Engineer: How does a minibinder cover a hydrophobic patch bordered by charged and polar side chains? That is the problem posed by this helix-turn-helix transcriptional regulator from Mammaliicoccus.

The target is: MYKLKRKKFLVKLVEIDLNGNSFSKLVPINRSYLSNILTGKAKPSELMVLKFAKVLKCDVNEIFEVFDESGE

The starting binder is: SPSARILALKRLLAKLKKQRRDWKDFFASGDDDGDGGDDDDDDDIDDADIEAIMKAFEEIIEELEQELEAALEAEEEEE

Predicted starting complex, target first:
Amino acid sequence: MYKLKRKKFLVKLVEIDLNGNSFSKLVPINRSYLSNILTGKAKPSELMVLKFAKVLKCDVNEIFEVFDESGE
Amino acid sequence: SPSARILALKRLLAKLKKQRRDWKDFFASGDDDGDGGDDDDDDDIDDADIEAIMKAFEEIIEELEQELEAALEAEEEEE
Repeated sequence: MYKLKRKKFLVKLVEIDLNGNSFSKLVPINRSYLSNILTGKAKPSELMVLKFAKVLKCDVNEIFEVFDESGE
Repeated sequence: SPSARILALKRLLAKLKKQRRDWKDFFASGDDDGDGGDDDDDDDIDDADIEAIMKAFEEIIEELEQELEAALEAEEEEE
């Protein structure tokens, strides 16, 4: 499972001059689904995680952490 | 140099504050177009979600303000 590192993600967007609107169009991702990932209501699939990393031009582990859903 | 770092930090802080506002507007305005899509069940972006993102921005801004203070202190030591 993947959990977004919210602060790292926001800083990365600022560094490459993207905001929520432009980022959502580039992925692309639905606005409400993006909000759910940012707030922890949704856990993105591996495919979605790769799309985030592609748009941000960074490694997945820079903006996502992996956790074991069976452990808790 | 310390002066270049201070300027870069001030610029980054200004961008973060602008982006904080842009994100708030992005979440608040997307469902108010009046286009006929009524999705307040599954796509509802409530105030708590917006506040969580705003808090994340405030925390980043505070961290960078601390780095700015440290950079200003380092510049004083060189004088």

Analyst: It sets two helices and the acidic loop between them against target L10, V14 and L38 and the basic residues nearby. Every structure here is computed, and every effect reflects a model's rating of the interface, not a measurement.

Engineer: What does the binder mutation D31G do?

Analyst: It is predicted to be tolerated. Neither aspartate nor glycine at this loop position keeps steady contact with the target. The starting design remains the running best.

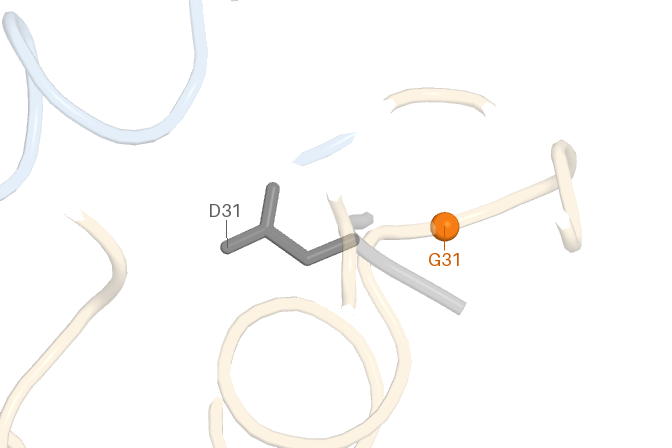
D31G with the old binder overlaid on the new pose, old side chain in gray and new in orange; target residues, blue in close-ups, are too distant to appear. Here and below, any dashes link polar atoms that lie close in one sampled model; only those that persist from model to model count as bonds in the text.

Engineer: What about W23D with A52K?

Analyst: Predicted binding is stronger, and this becomes the running best. In helix 1, W23 lay against target F9, L10, L13, N19, G20, L34 and L38, whereas D23 hydrogen-bonds to the target's G20 backbone. Binder F27 gains contact with target L34 and L38, perhaps using the vacated space. In helix 2, A52 only grazed target R6. K52 rests against it despite their like charges and hydrogen-bonds to the target's T39 backbone. Neither mutation can be credited alone.

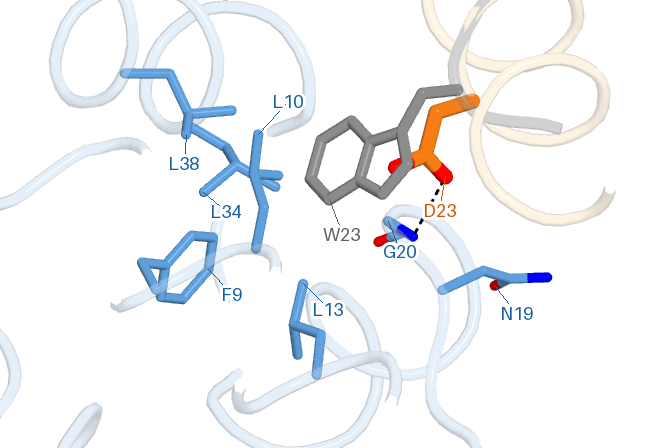
W23D with target F9, L10, L13, N19, G20, L34 and L38.

Engineer: From there, K15Y and I60L?

Analyst: This mutant is predicted to bind worse, so it is set aside. In helix 1, Y15 still touches target V14 but cannot replace lysine's salt bridge to target D17. In helix 2, L60 keeps isoleucine's partners, while neighboring E59 loses its salt bridge to target K7. Either lost charge pair could matter.

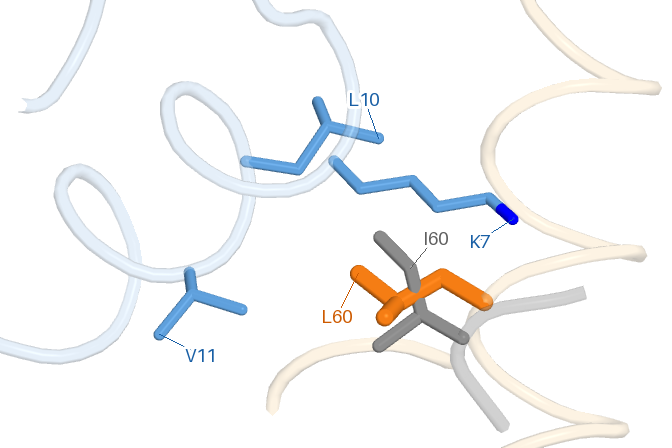
I60L with target K7, L10 and V11.

Engineer: And A8R?

Analyst: Predicted binding is essentially unchanged. Alanine here in helix 1 had no steady partner, and arginine reaches target E15. The new salt bridge brings no evident gain, possibly because it is exposed to water, and is not kept.

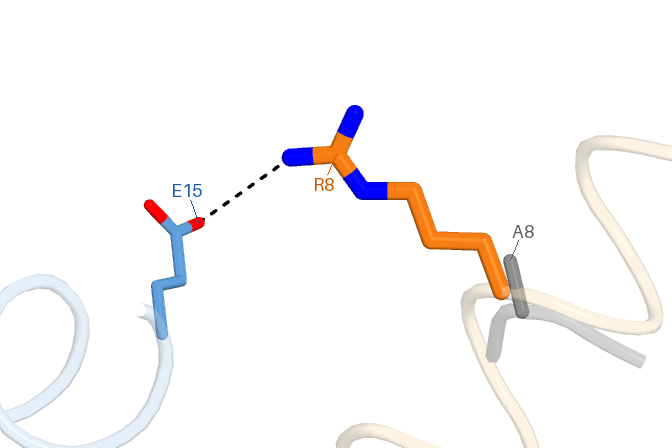
A8R with target E15.

Engineer: How does F26E with D43E fare?

Analyst: The pair is predicted to destabilize the complex and is dropped. The F26 ring in helix 1 covered target G20, N21 and R31, but glutamate only brushes N21. Loop residue 43 trades a faint contact with target R31 for one with S32. The pose shifts, and binder Q19, D23 and F27 lose hydrogen bonds, suggesting that the ring helps seat the helix.

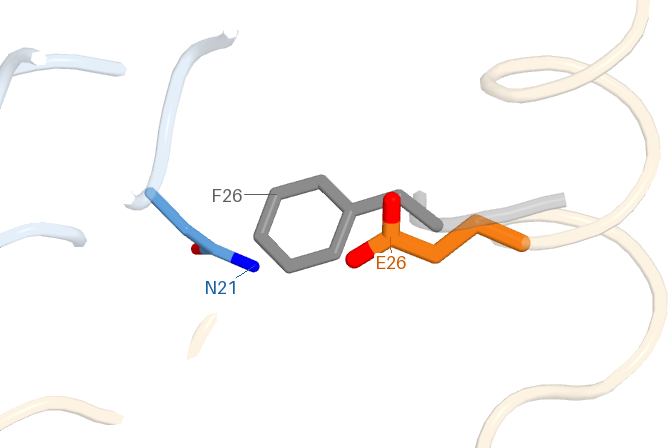
F26E with target N21, the old binder overlaid on the new pose.

Engineer: What happens with K15R and D49H?

Analyst: Predicted binding is much weaker. R15 stays on target V14 but, although still positive, loses the salt bridge to target D17. In helix 2, H49 keeps aspartate's contact with target T39 and K41 without the K41 salt bridge. The two losses cannot be weighed separately, and neither mutation is kept.

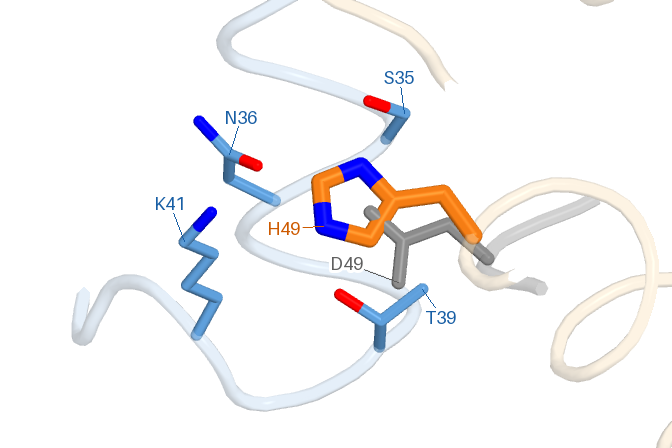
D49H with target S35, N36, T39 and K41.

Engineer: And I60D alone?

Analyst: It is predicted to be severely damaging and is discarded. Isoleucine sat against target K7, L10 and V11, and aspartate loses L10. Binder K52 also loses its hydrogen bond. Placing a charge against hydrophobic side chains probably costs more than nearby target K7 can repay.

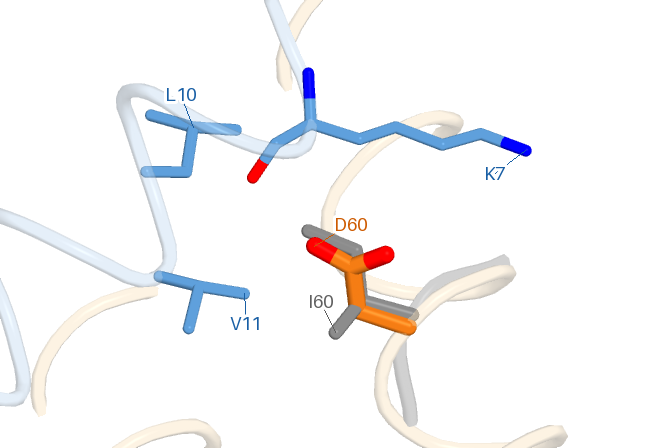
I60D with target K7, L10 and V11.

Engineer: What of D22E plus D49Q?

Analyst: They are predicted to be tolerated, leaving the running best as it is. In helix 1, the longer E22 hydrogen-bonds to target N19, which aspartate hardly reached. Q49 gives up the salt bridge to target K41 but hydrogen-bonds to target S35, N36 and T39. These new bonds may offset the lost charge pair.

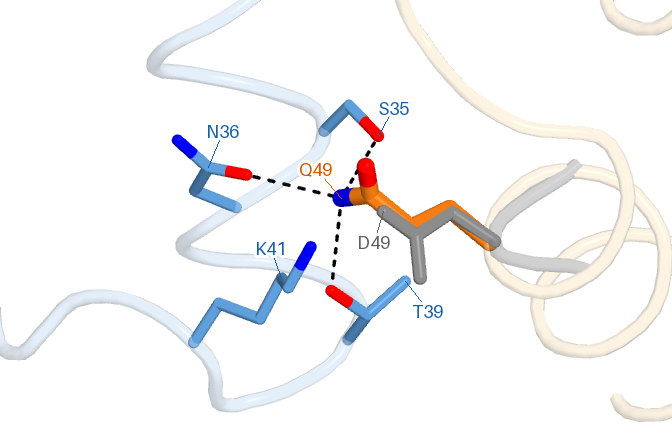
D49Q with target S35, N36, T39 and K41.

Engineer: How about L12V and F57Y?

Analyst: The mutant is about as likely to bind, by the model, and is not adopted. In helix 1, the shorter V12 nearly loses leucine's contact with target V14. In helix 2, tyrosine lies on target L10 as phenylalanine did. Both positions appear to have some latitude.

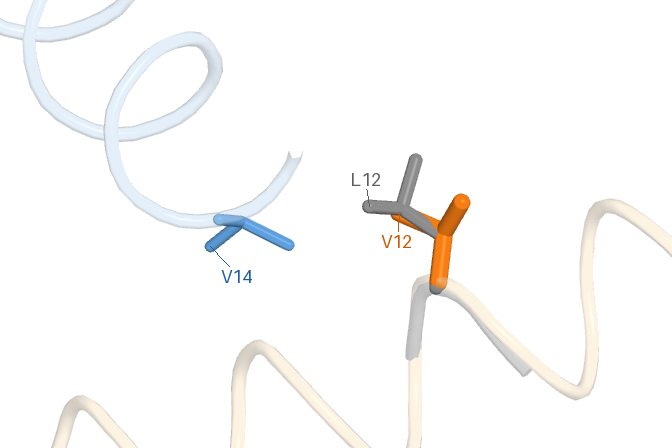
L12V with target V14.

Engineer: And L16Y with F26Q?

Analyst: This mutant is predicted to bind far worse and is left behind. In helix 1, Y16 adds target V11 to leucine's contact with V14. Q26 keeps target N21 and makes a backbone hydrogen bond with R31, but loses the ring's packing on G20 and R31. Binder L12 and F27 lose contacts too. Crowding at 16 or the missing ring could be responsible.

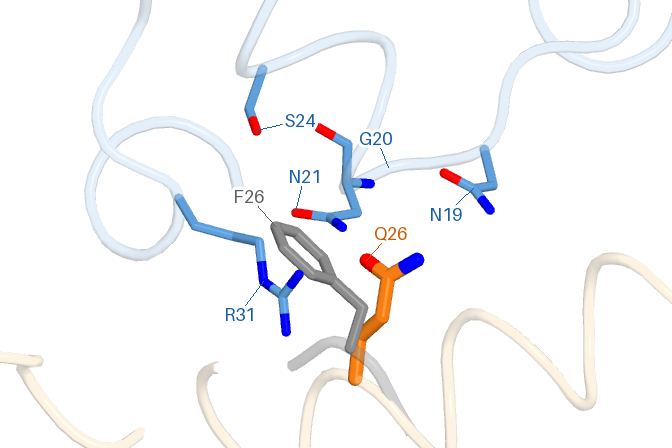
F26Q with target N19, G20, N21, S24 and R31.

Engineer: What do F27P and F57I do?

Analyst: They are predicted to destabilize the complex greatly, so neither stays. F27 fitted against target R31, L34, S35 and L38, with a backbone hydrogen bond to R31. Proline only skims R31 and may distort helix 1. I57, meanwhile, scarcely reaches target L10, which phenylalanine covered.

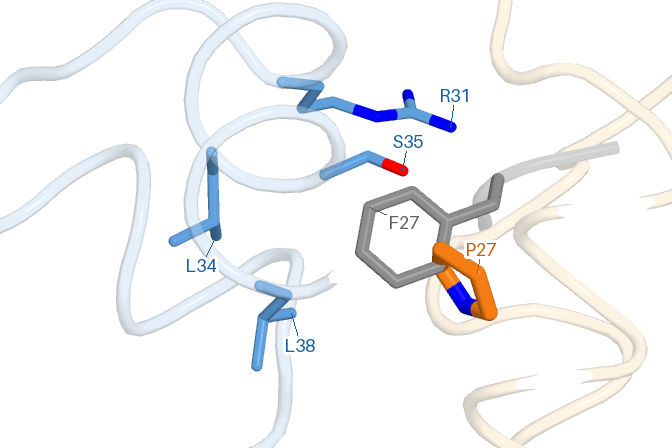
F27P with target R31, L34, S35 and L38.

Engineer: And F57L by itself?

Analyst: It is predicted to be tolerated, with no change of running best. Leucine maintains the contact with target L10, so an aromatic ring seems unnecessary here. Elsewhere, binder D22 gains a hydrogen bond as Q19 loses one.

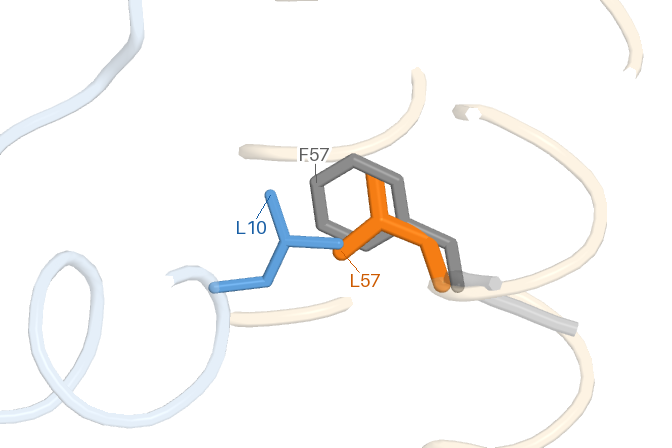
F57L with target L10.

Engineer: What about D22E with I45F?

Analyst: The result is less likely to bind, by the model, and is not kept. E22 again hydrogen-bonds to target N19. In the loop, I45 nestled against target R31, S32 and S35, whereas phenylalanine touches only S35. D22E appeared in a tolerated mutant, so a poorly fitting ring is the likelier cause, though it is not isolated.

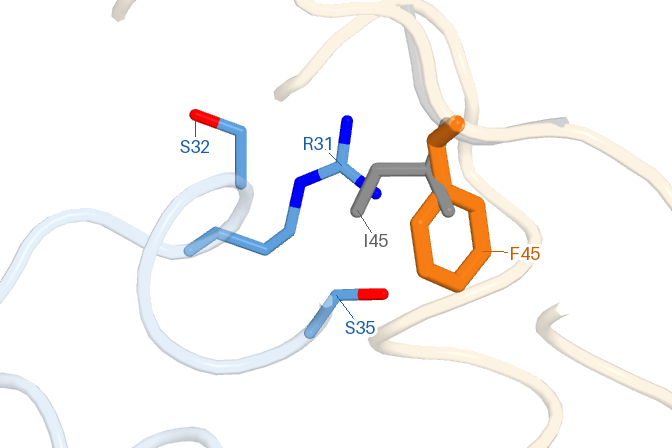
I45F with target R31, S32 and S35.

Engineer: And D49Y with I60L?

Analyst: Predicted binding is far weaker, and the pair is dropped. D49 paired with target K41, and I60 lay against target K7, L10 and V11. The model cannot place this mutant reliably, so there are no new contacts to explain the decline.

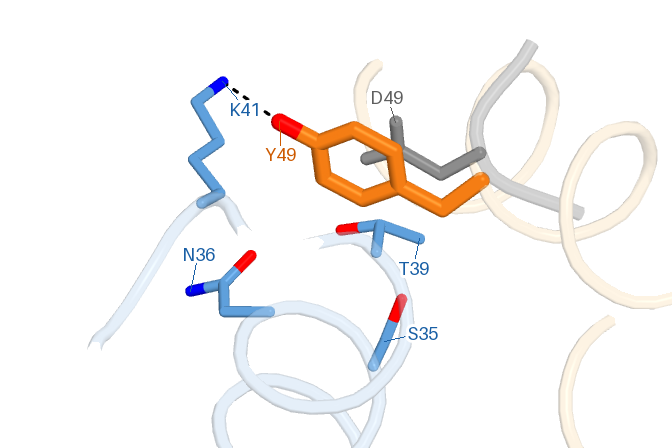
D49Y with target S35, N36, T39 and K41.

Engineer: How do D42H and D44W compare?

Analyst: They are predicted to be neutral and are not carried forward. D42 only brushed target N30 and S32, and histidine has no steady partner. W44 grazes target R31, as aspartate did. These loop side chains seem peripheral.

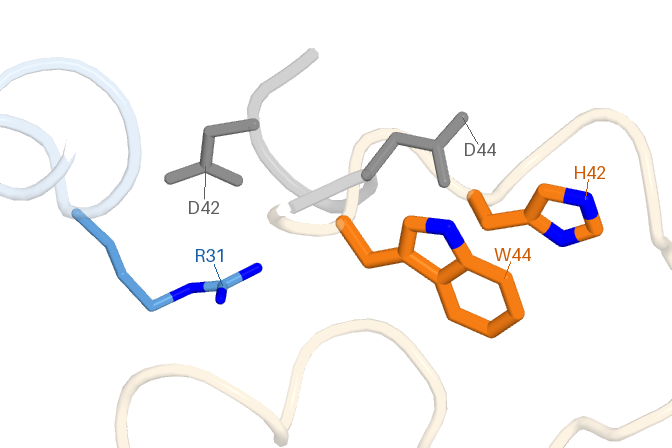
D42H and D44W with target R31, the old binder overlaid on the new pose.

Engineer: What does E63D do?

Analyst: It is predicted to be tolerated, and the running best stands. The shorter acid in helix 2 loses the salt bridge to target K7, and binder K52 loses its hydrogen bond. Binder E59 also pairs with K7, which may make this bridge dispensable.

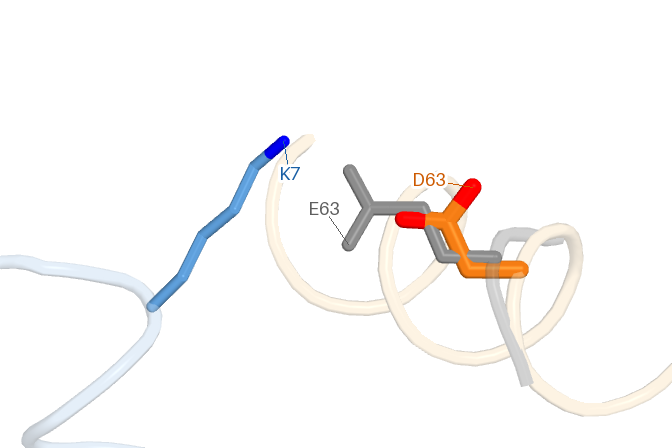
E63D with target K7.

Engineer: And Q19N?

Analyst: It is predicted to be advantageous and becomes the running best. Like glutamine, asparagine in helix 1 touches target V14 and N19 and hydrogen-bonds to the target's L18 backbone. Binder I53 loses contact with target S35. The contacts don't explain the gain, though a shorter side chain might hold the same bond with less flexibility.

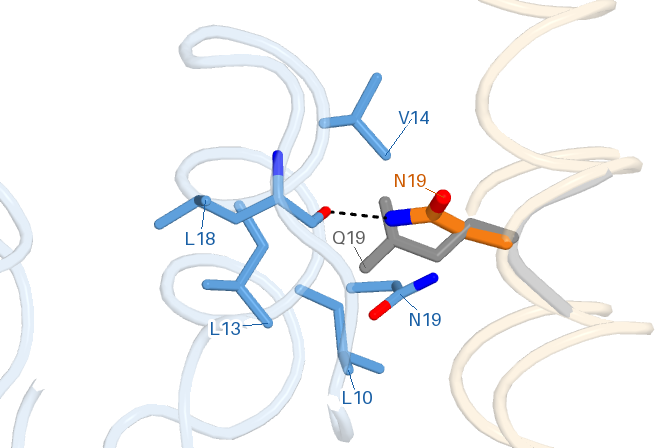
Q19N with target L10, L13, V14, L18 and N19.

Engineer: On that background, D43W?

Analyst: Predicted binding is about the same, so it is not taken up. D43 made a backbone hydrogen bond with target R31, while tryptophan has no steady contact. That loop bond appears to contribute little.

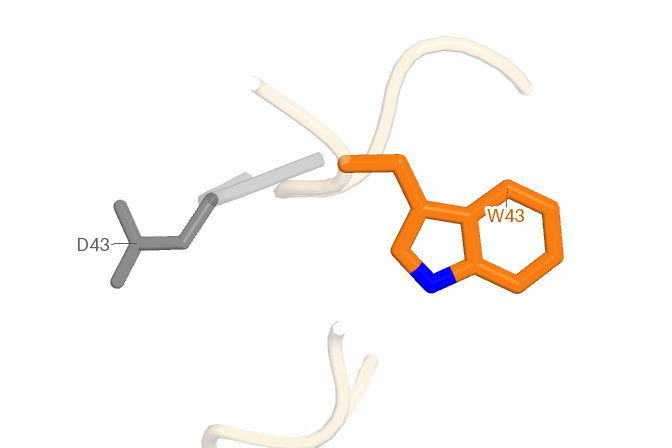
D43W with the old binder overlaid on the new pose and no target residue near enough to draw.

Engineer: Which design is best overall?

Analyst: The one carrying Q19N, W23D and A52K. It is predicted to bind far better than the start, with a confidently modelled interface.

Its sequence is: SPSARILALKRLLAKLKKNRRDDKDFFASGDDDGDGGDDDDDDDIDDADIEKIMKAFEEIIEELEQELEAALEAEEEEE

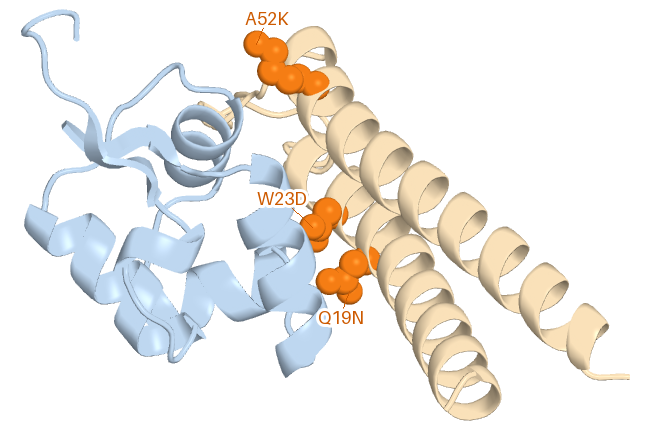
The final complex, with the target pale blue, the binder pale orange and the changed side chains as orange spheres.

Engineer: So what does this target want from a binder?

Analyst: The predictions favor hydrophobic side chains on its helices: I60 against target L10 and V11, F27 against L34 and L38, F26 over G20 and N21, and I45 beside S32 and S35. Binder position 57 accepts phenylalanine, tyrosine or leucine.

They also favor short polar residues that reach the target backbone, N19 and D23, the latter alongside K52. At the edges, they support lysine at 15 facing target D17, and aspartate or possibly glutamine at 49 facing target K41.

The clearest thing to avoid is an acid at 60. Polar replacements at 26, proline at 27, replacing K15, and rings at 16, 45 or 49 are also suspect, though each appears only in paired mutations. Changes at binder positions 8, 31, 42 to 44 and 63 bring little predicted difference.